Q: What chemical problem does this site pose for an antibody?

A: The target, a DUF892 family protein from an unclassified Azospirillum, presents helices and a short connecting loop where leucines and a proline lie among charged side chains. A binder has to cover the greasy parts while giving the charges and exposed backbone polar partners. All structures and binding effects here are computed by a model, and none is measured.

Q: These are the sequences.

Target: MTELEYLNRHHEVTETYIGLARLRLQEGLPGEAGRLLDHCCQKLNELREERMGPELTAKAKAAGLIA

Starting antibody Fv: VH: EVQLVESGGGLVQPGGSLRLSCAASGYTSDGYAINWVRQAPGKGLEWVGDINPLVDSINYNQNFKDRFTISRDKSKNTAYLQMNSLRAEDTAVYYCARASKISGGVAYFAYWGQGTLVTVSS VL: DIQMTQSPSSLSASVGDRVTITCRASESVSDGGKSYLNWFQQKPGKAPKLLIYSGSNLPSGVPSRFSGSGSGTDFTLTISSLQPEDFATYYCHQNYSSEDAFGQGTKVEIK

The predicted pose of the binder on its target:
Amino acid sequence: MTELEYLNRHHEVTETYIGLARLRLQEGLPGEAGRLLDHCCQKLNELREERMGPELTAKAKAAGLIA
Amino acid sequence: EVQLVESGGGLVQPGGSLRLSCAASGYTSDGYAINWVRQAPGKGLEWVGDINPLVDSINYNQNFKDRFTISRDKSKNTAYLQMNSLRAEDTAVYYCARASKISGGVAYFAYWGQGTLVTVSS
Amino acid sequence: DIQMTQSPSSLSASVGDRVTITCRASESVSDGGKSYLNWFQQKPGKAPKLLIYSGSNLPSGVPSRFSGSGSGTDFTLTISSLQPEDFATYYCHQNYSSEDAFGQGTKVEIK
Repeated sequence: MTELEYLNRHHEVTETYIGLARLRLQEGLPGEAGRLLDHCCQKLNELREERMGPELTAKAKAAGLIA
Repeated sequence: EVQLVESGGGLVQPGGSLRLSCAASGYTSDGYAINWVRQAPGKGLEWVGDINPLVDSINYNQNFKDRFTISRDKSKNTAYLQMNSLRAEDTAVYYCARASKISGGVAYFAYWGQGTLVTVSS
Repeated sequence: DIQMTQSPSSLSASVGDRVTITCRASESVSDGGKSYLNWFQQKPGKAPKLLIYSGSNLPSGVPSRFSGSGSGTDFTLTISSLQPEDFATYYCHQNYSSEDAFGQGTKVEIK
């Protein structure tokens, strides 16, 4: 994927998940909000690995730069 | 008004697999998660996991995450619970449930289905 | 995760009695003056029904003889004058943490 594609998808994921989680907190659903934020983090990690590819991902994990 | 109907329960042998469905009807665009809750005969309620219909966020009770998979069909407004490697202790009525807006806020698990029975027996 | 313990596990009572059921969470389920603790009623062969949400709020259609109180780790469901239709099993539930949890239930039986 291109850098522009990555940046656009990153923004879309954060905006969607954070927006919905904030609404759930306001509604008194902190459990659902927490689950949404956990998946936001998971989606962003997957997106970063897709952008980096398997070789760079393995190197970054070995260096402790990503989980 | 939202209605939830579970289906797909039945008799299955240990080690077998079964897929349950939770069909939702009525107003569901508010984006509250569909939750699976089970109840073994004579026992209490146990949260299994959920799926958010807007963003496909899926979560599991840690006790089930290696054997159970939650999914949905966007076109049918239906959530699924795929159960694999079934054991006798998985014998239970399986409910789906969700929150609802009310005039004073959000009522948690305001809607429940009637449940579907899964029996795991040799 | 948060364990929910109800007391008693069962009780026998007569119509007109005042009934109290307690629920203890292993960690606080309250934050910012709000409690993320709900109560459900379940009759045999039926799905659970919401009685109390957010610690003390009564949904429309639930009789005023039901009330919820408490905060933090300790909560109480009270039925001020037990009616014949109130013989059921009652569950507390928390929706504070990322994994929902129910108490083991309290069965209320006719004496």

How are residues identified?

A: Numbering is sequential along each chain. Binder residues carry VH or VL, and the rest are the target's. Each step is compared with the template, the best design so far.

Q: Does VL Y96W weaken or strengthen the binder's grip?

A: Neither, the predicted grip is essentially unchanged. Like tyrosine, tryptophan rests against P30 and keeps a backbone hydrogen bond with G31. The larger ring finds no new partner.

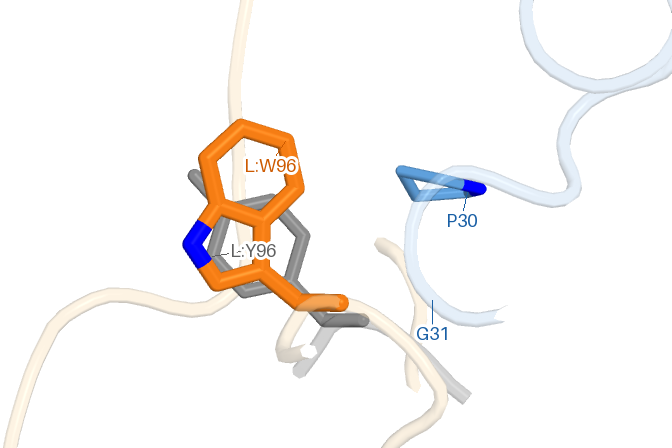
VL Y96W near P30 and G31, with the old side chain gray, the new one orange and target residues blue. Throughout, dashed lines are the polar contacts of just the one model drawn; a bond that most other predictions lack is treated as absent in the text.

Q: Should I expect VH N52F to leave binding intact, or change it?

A: Expect a change for the worse. The asparagine in CDR-H2 lies against L36, but with phenylalanine the model finds no reliable binding arrangement, so the contacts cannot explain the loss.

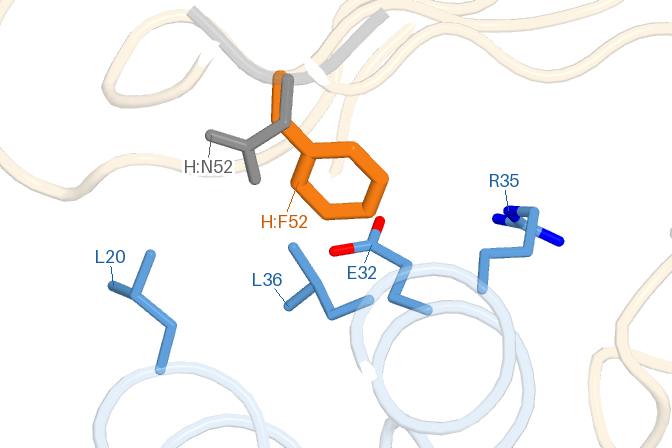
VH N52F with L20, E32, R35 and L36.

Q: Does VH S29F + VL D100L give the target a stronger partner?

A: No, a weaker one is predicted. VH S29 has no stable contact, while VL D100 forms a salt bridge with R35. Leucine may be a poor neighbor for that charge, but the new complex is too uncertain to interpret, and either edit could be responsible.

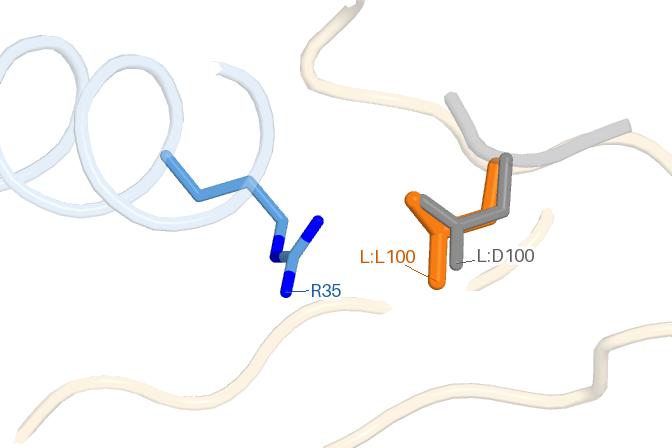
VL D100L beside R35.

Q: Does VL Y96F reduce how well the binder holds on?

A: No, the modelled hold is unaffected. The P30 contact and the backbone bond to G31 both persist, so the tyrosine hydroxyl appears dispensable.

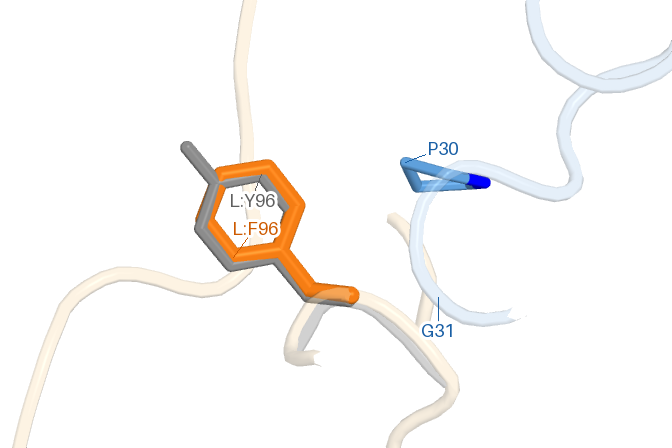
VL Y96F beside P30 and G31.

Q: Does VH I58S + VL K34R reduce affinity?

A: No, it raises predicted affinity, and both edits enter the template. In CDR-L1, the lysine has no lasting contact, whereas arginine hydrogen-bonds to the backbone of Q26. Its guanidinium group suits carbonyls exposed at a helix end. Meanwhile, VH 58 gives up a backbone bond to H39 and only grazes it. The arginine is a plausible source of the gain, but is not tested alone.

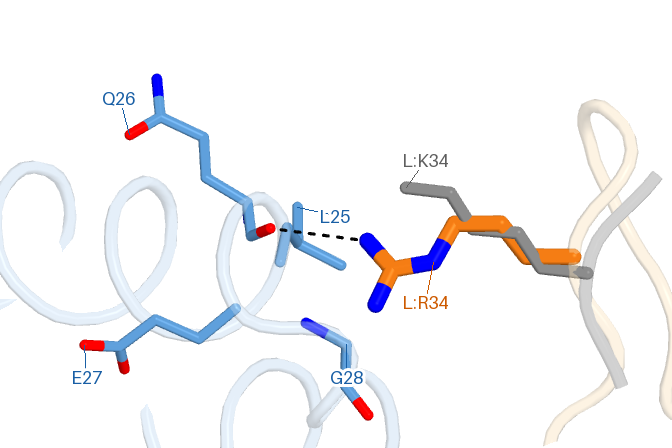
VL K34R with L25, Q26, E27 and G28.

Q: Does VL S98T weaken or strengthen the grip?

A: It strengthens the predicted grip and is carried forward. This CDR-L3 position keeps its backbone hydrogen bond to R35 and now also nestles against G34 and R35. Glycine leaves room on a helix surface, which threonine's extra methyl probably fills.

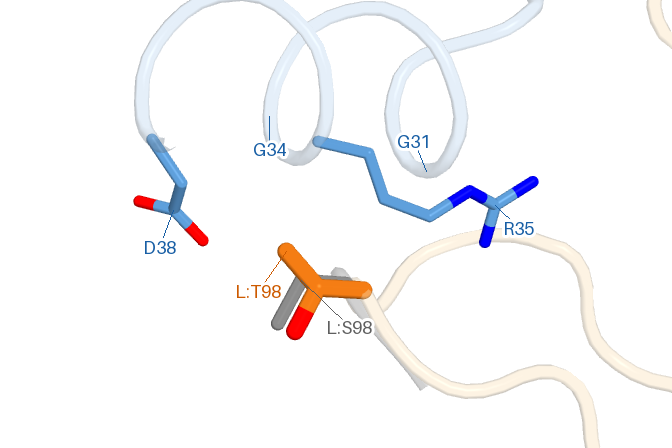
VL S98T with G31, G34, R35 and D38.

Q: Should I expect VL S97E to leave binding intact?

A: No, expect it to change for the worse, so the serine stays. Both residues merely brush G31 and R35, and the contacts offer no explanation. A nearby arginine does not guarantee a salt bridge.

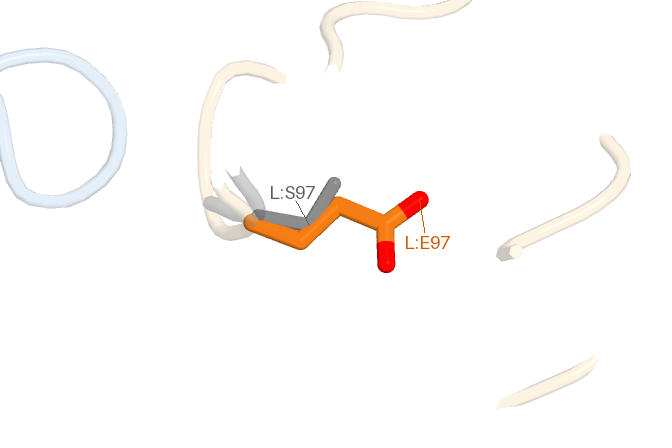
VL S97E, with no target residue close enough to be drawn.

Q: Does VH N52F + VH N59S make a stronger partner?

A: Yes, a stronger one in the model, and this becomes the template. The asparagine at VH 52 by now hardly reaches L36, whereas phenylalanine lies against E32, R35, L36 and H39. Serine at VH 59 retains the R35 contact and H39 hydrogen bond. VH S57 gains a bond to Y17 and VH Y108 meets E32, although VH D30 and VH G31 lose backbone bonds to R24, and VH A33 loses its bond to E32.

The same phenylalanine fares worse alone in the starting design. The smaller VH 59 may make room for it, though the intervening edits could also matter.

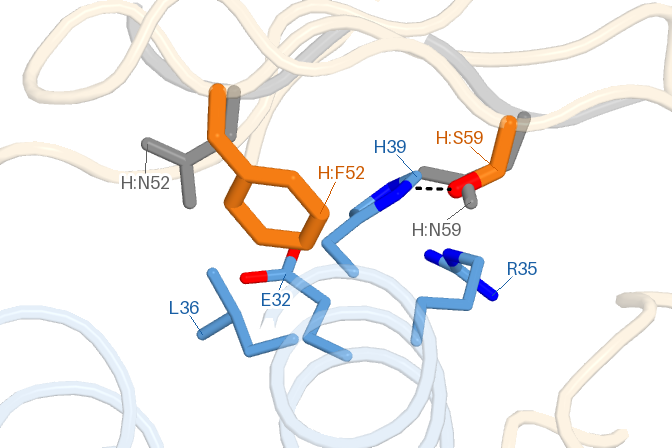
VH N52F + VH N59S with E32, R35, L36 and H39.

Q: Does VH L54I + VH Y108S reduce the hold?

A: No, the computed hold becomes firmer, and both are kept. VH 54 touches L20 either way. In CDR-H3, tyrosine covers L29 and E32, while serine scarcely reaches L29. Yet VH A33 regains its packing and backbone bond with E32, and VH A99 meets L29, though VL R34 loses a backbone bond to L25. Removing the ring may let the target settle closer, but the isoleucine could contribute too.

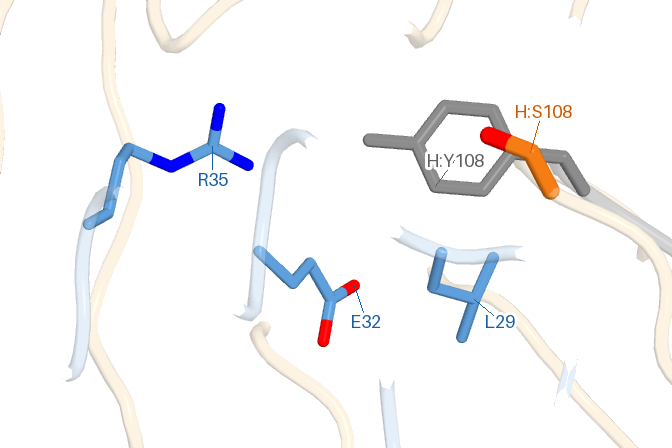
VH Y108S with L29, E32 and R35.

Q: Does VH Y32L + VH F52W reduce affinity?

A: Yes, predicted affinity falls sharply. The CDR-H1 tyrosine lies against R24, E27 and L29 and hydrogen-bonds to E27, while leucine keeps only R24. Tryptophan at VH 52 retains E32 and L36 but loses R35 and H39. VH A33 also parts from E32 and VL R34 from Q26, with just a backbone bond from VH S58 to H39 in return. Both replacements seem to fit poorly, and their effects cannot be separated.

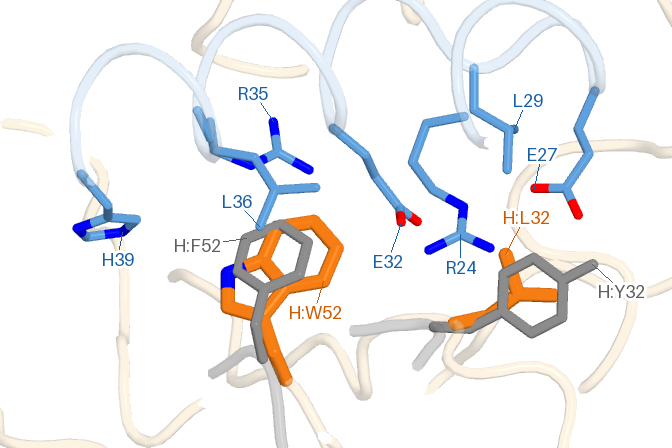
VH Y32L + VH F52W with R24, E27, L29, E32, R35, L36 and H39.

Q: Does VH S108Y + VL T98S weaken or strengthen the grip?

A: It weakens the modelled grip. The restored tyrosine touches L29 and E32, but VH A33 loses E32 and VH A99 loses L29. Serine at VL 98 keeps only the backbone bond to R35. This fits crowding by the ring, although giving up the threonine could account for the loss by itself.

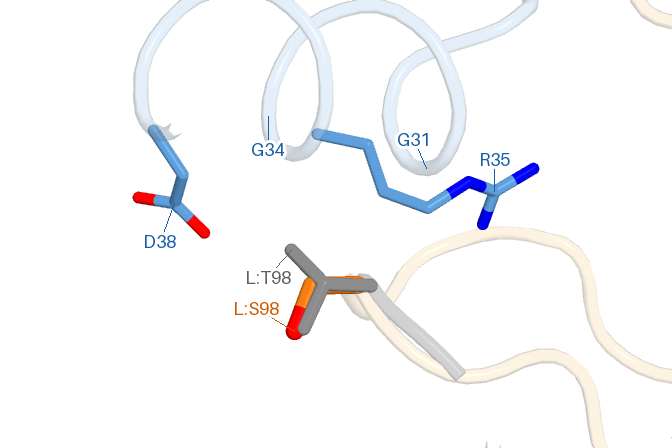
VL T98S with G31, G34, R35 and D38.

Q: Should I expect VH S59D + VL R34T to change binding?

A: Expect it to stay intact, so the template stands. Aspartate keeps the serine's contacts and adds a salt bridge to R35 and packing against H39. However, threonine drops the bond to Q26, and VH F52 loses H39. Gains and losses may cancel, or each may be small.

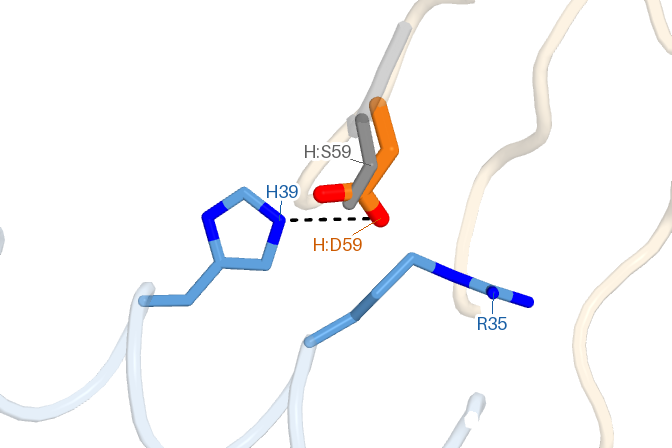
VH S59D with R35 and H39.

Q: Does VL Y36N + VL Y96N make a stronger partner?

A: No, the prediction is an equivalent one. VL 36 keeps P30 but loses G28, which VL R34 now touches. VL 96 goes from P30 packing and a backbone bond with G31 to skimming both. Neither ring seems essential.

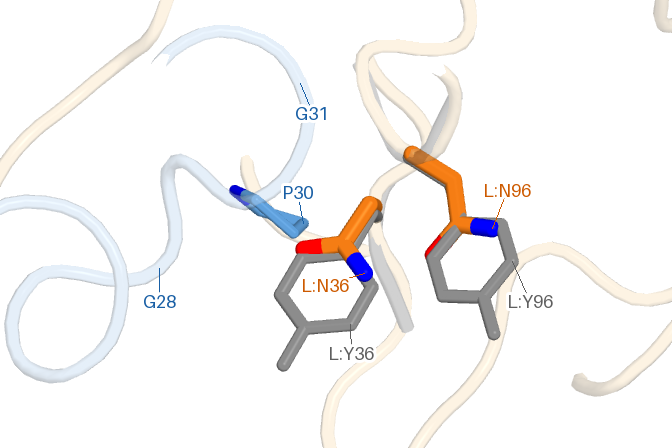
VL Y36N + VL Y96N with G28, P30 and G31.

Q: Does VL D100Y reduce the hold?

A: No, the predicted hold is unaffected. Tyrosine trades the R35 salt bridge for a hydrogen bond and packing against G31 and R35, while VH A33 stops packing against E32. A negative charge is apparently optional here, perhaps because tyrosine still offers a polar partner and VH D50 also pairs with R35.

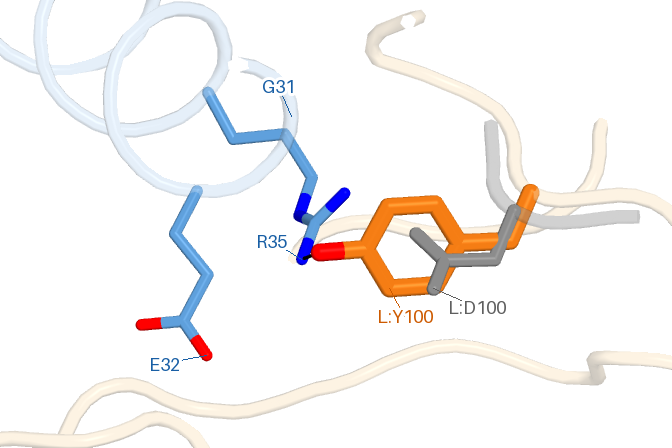
VL D100Y with G31, E32 and R35.

Q: Does VH D30S + VL Y96I reduce affinity?

A: No, it leaves computed affinity as is. VH 30 bonds to R24 through backbone, which serine does equally well. Isoleucine keeps the P30 contact and loses the G31 bond, at no evident cost.

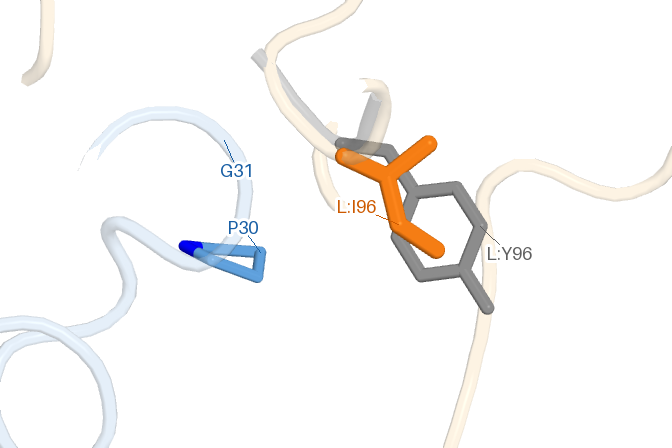
VL Y96I beside P30 and G31.

Q: Does VL Y96L + VL T98K weaken or strengthen the grip?

A: Neither, in the model. Leucine preserves the tyrosine's contacts with P30 and G31. Lysine preserves the threonine's with G34 and R35 and reaches D38 for a salt bridge. That pairing may compete with water too much to add anything.

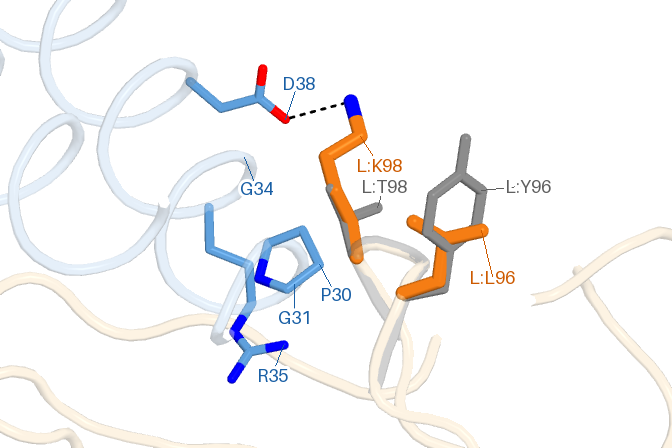
VL Y96L + VL T98K with P30, G31, G34, R35 and D38.

Q: Which design is best overall?

A: The template formed at step nine, carrying VH N52F + VH L54I + VH I58S + VH N59S + VH Y108S + VL K34R + VL S98T. It is predicted to bind far better than the start, with a confidently modelled interface.

Final design: VH: EVQLVESGGGLVQPGGSLRLSCAASGYTSDGYAINWVRQAPGKGLEWVGDIFPIVDSSSYNQNFKDRFTISRDKSKNTAYLQMNSLRAEDTAVYYCARASKISGGVASFAYWGQGTLVTVSS VL: DIQMTQSPSSLSASVGDRVTITCRASESVSDGGRSYLNWFQQKPGKAPKLLIYSGSNLPSGVPSRFSGSGSGTDFTLTISSLQPEDFATYYCHQNYSTEDAFGQGTKVEIK

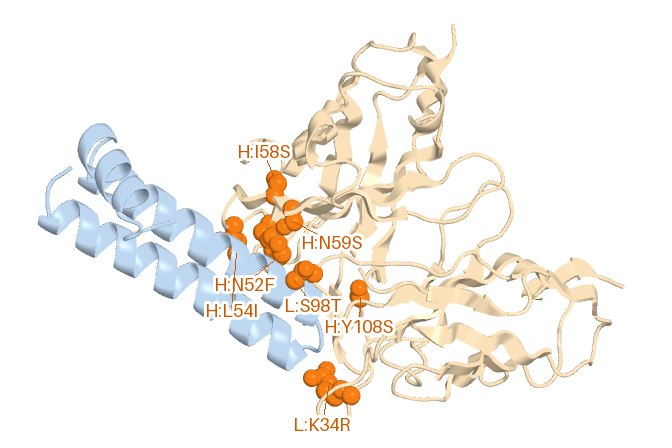
The final complex, with the target pale blue, the binder pale orange and side chains that differ from the start as orange spheres.

Q: What does this target want from a binder?

A: The predictions favor close coverage of L29, E32, R35, L36 and H39. That means phenylalanine at VH 52 with a small polar residue at VH 59, and tyrosine at VH 32 to meet R24, E27 and L29. Threonine at VL 98, against G34 and R35, is the one gain shown by a single edit. Serine at VH 108 with isoleucine at VH 54, and arginine at VL 34 with serine at VH 58, are favored as pairs.

R35 sits among VH W47, VH D50 and VL 100, where aspartate or tyrosine serves. VL 96 accepts varied side chains, and extra salt bridges bring no net predicted gain in the combinations tried. The predictions argue against glutamate at VL 97, VH N52F alone in the starting design, VH S29F + VL D100L, VH S108Y + VL T98S and, most strongly, VH Y32L + VH F52W.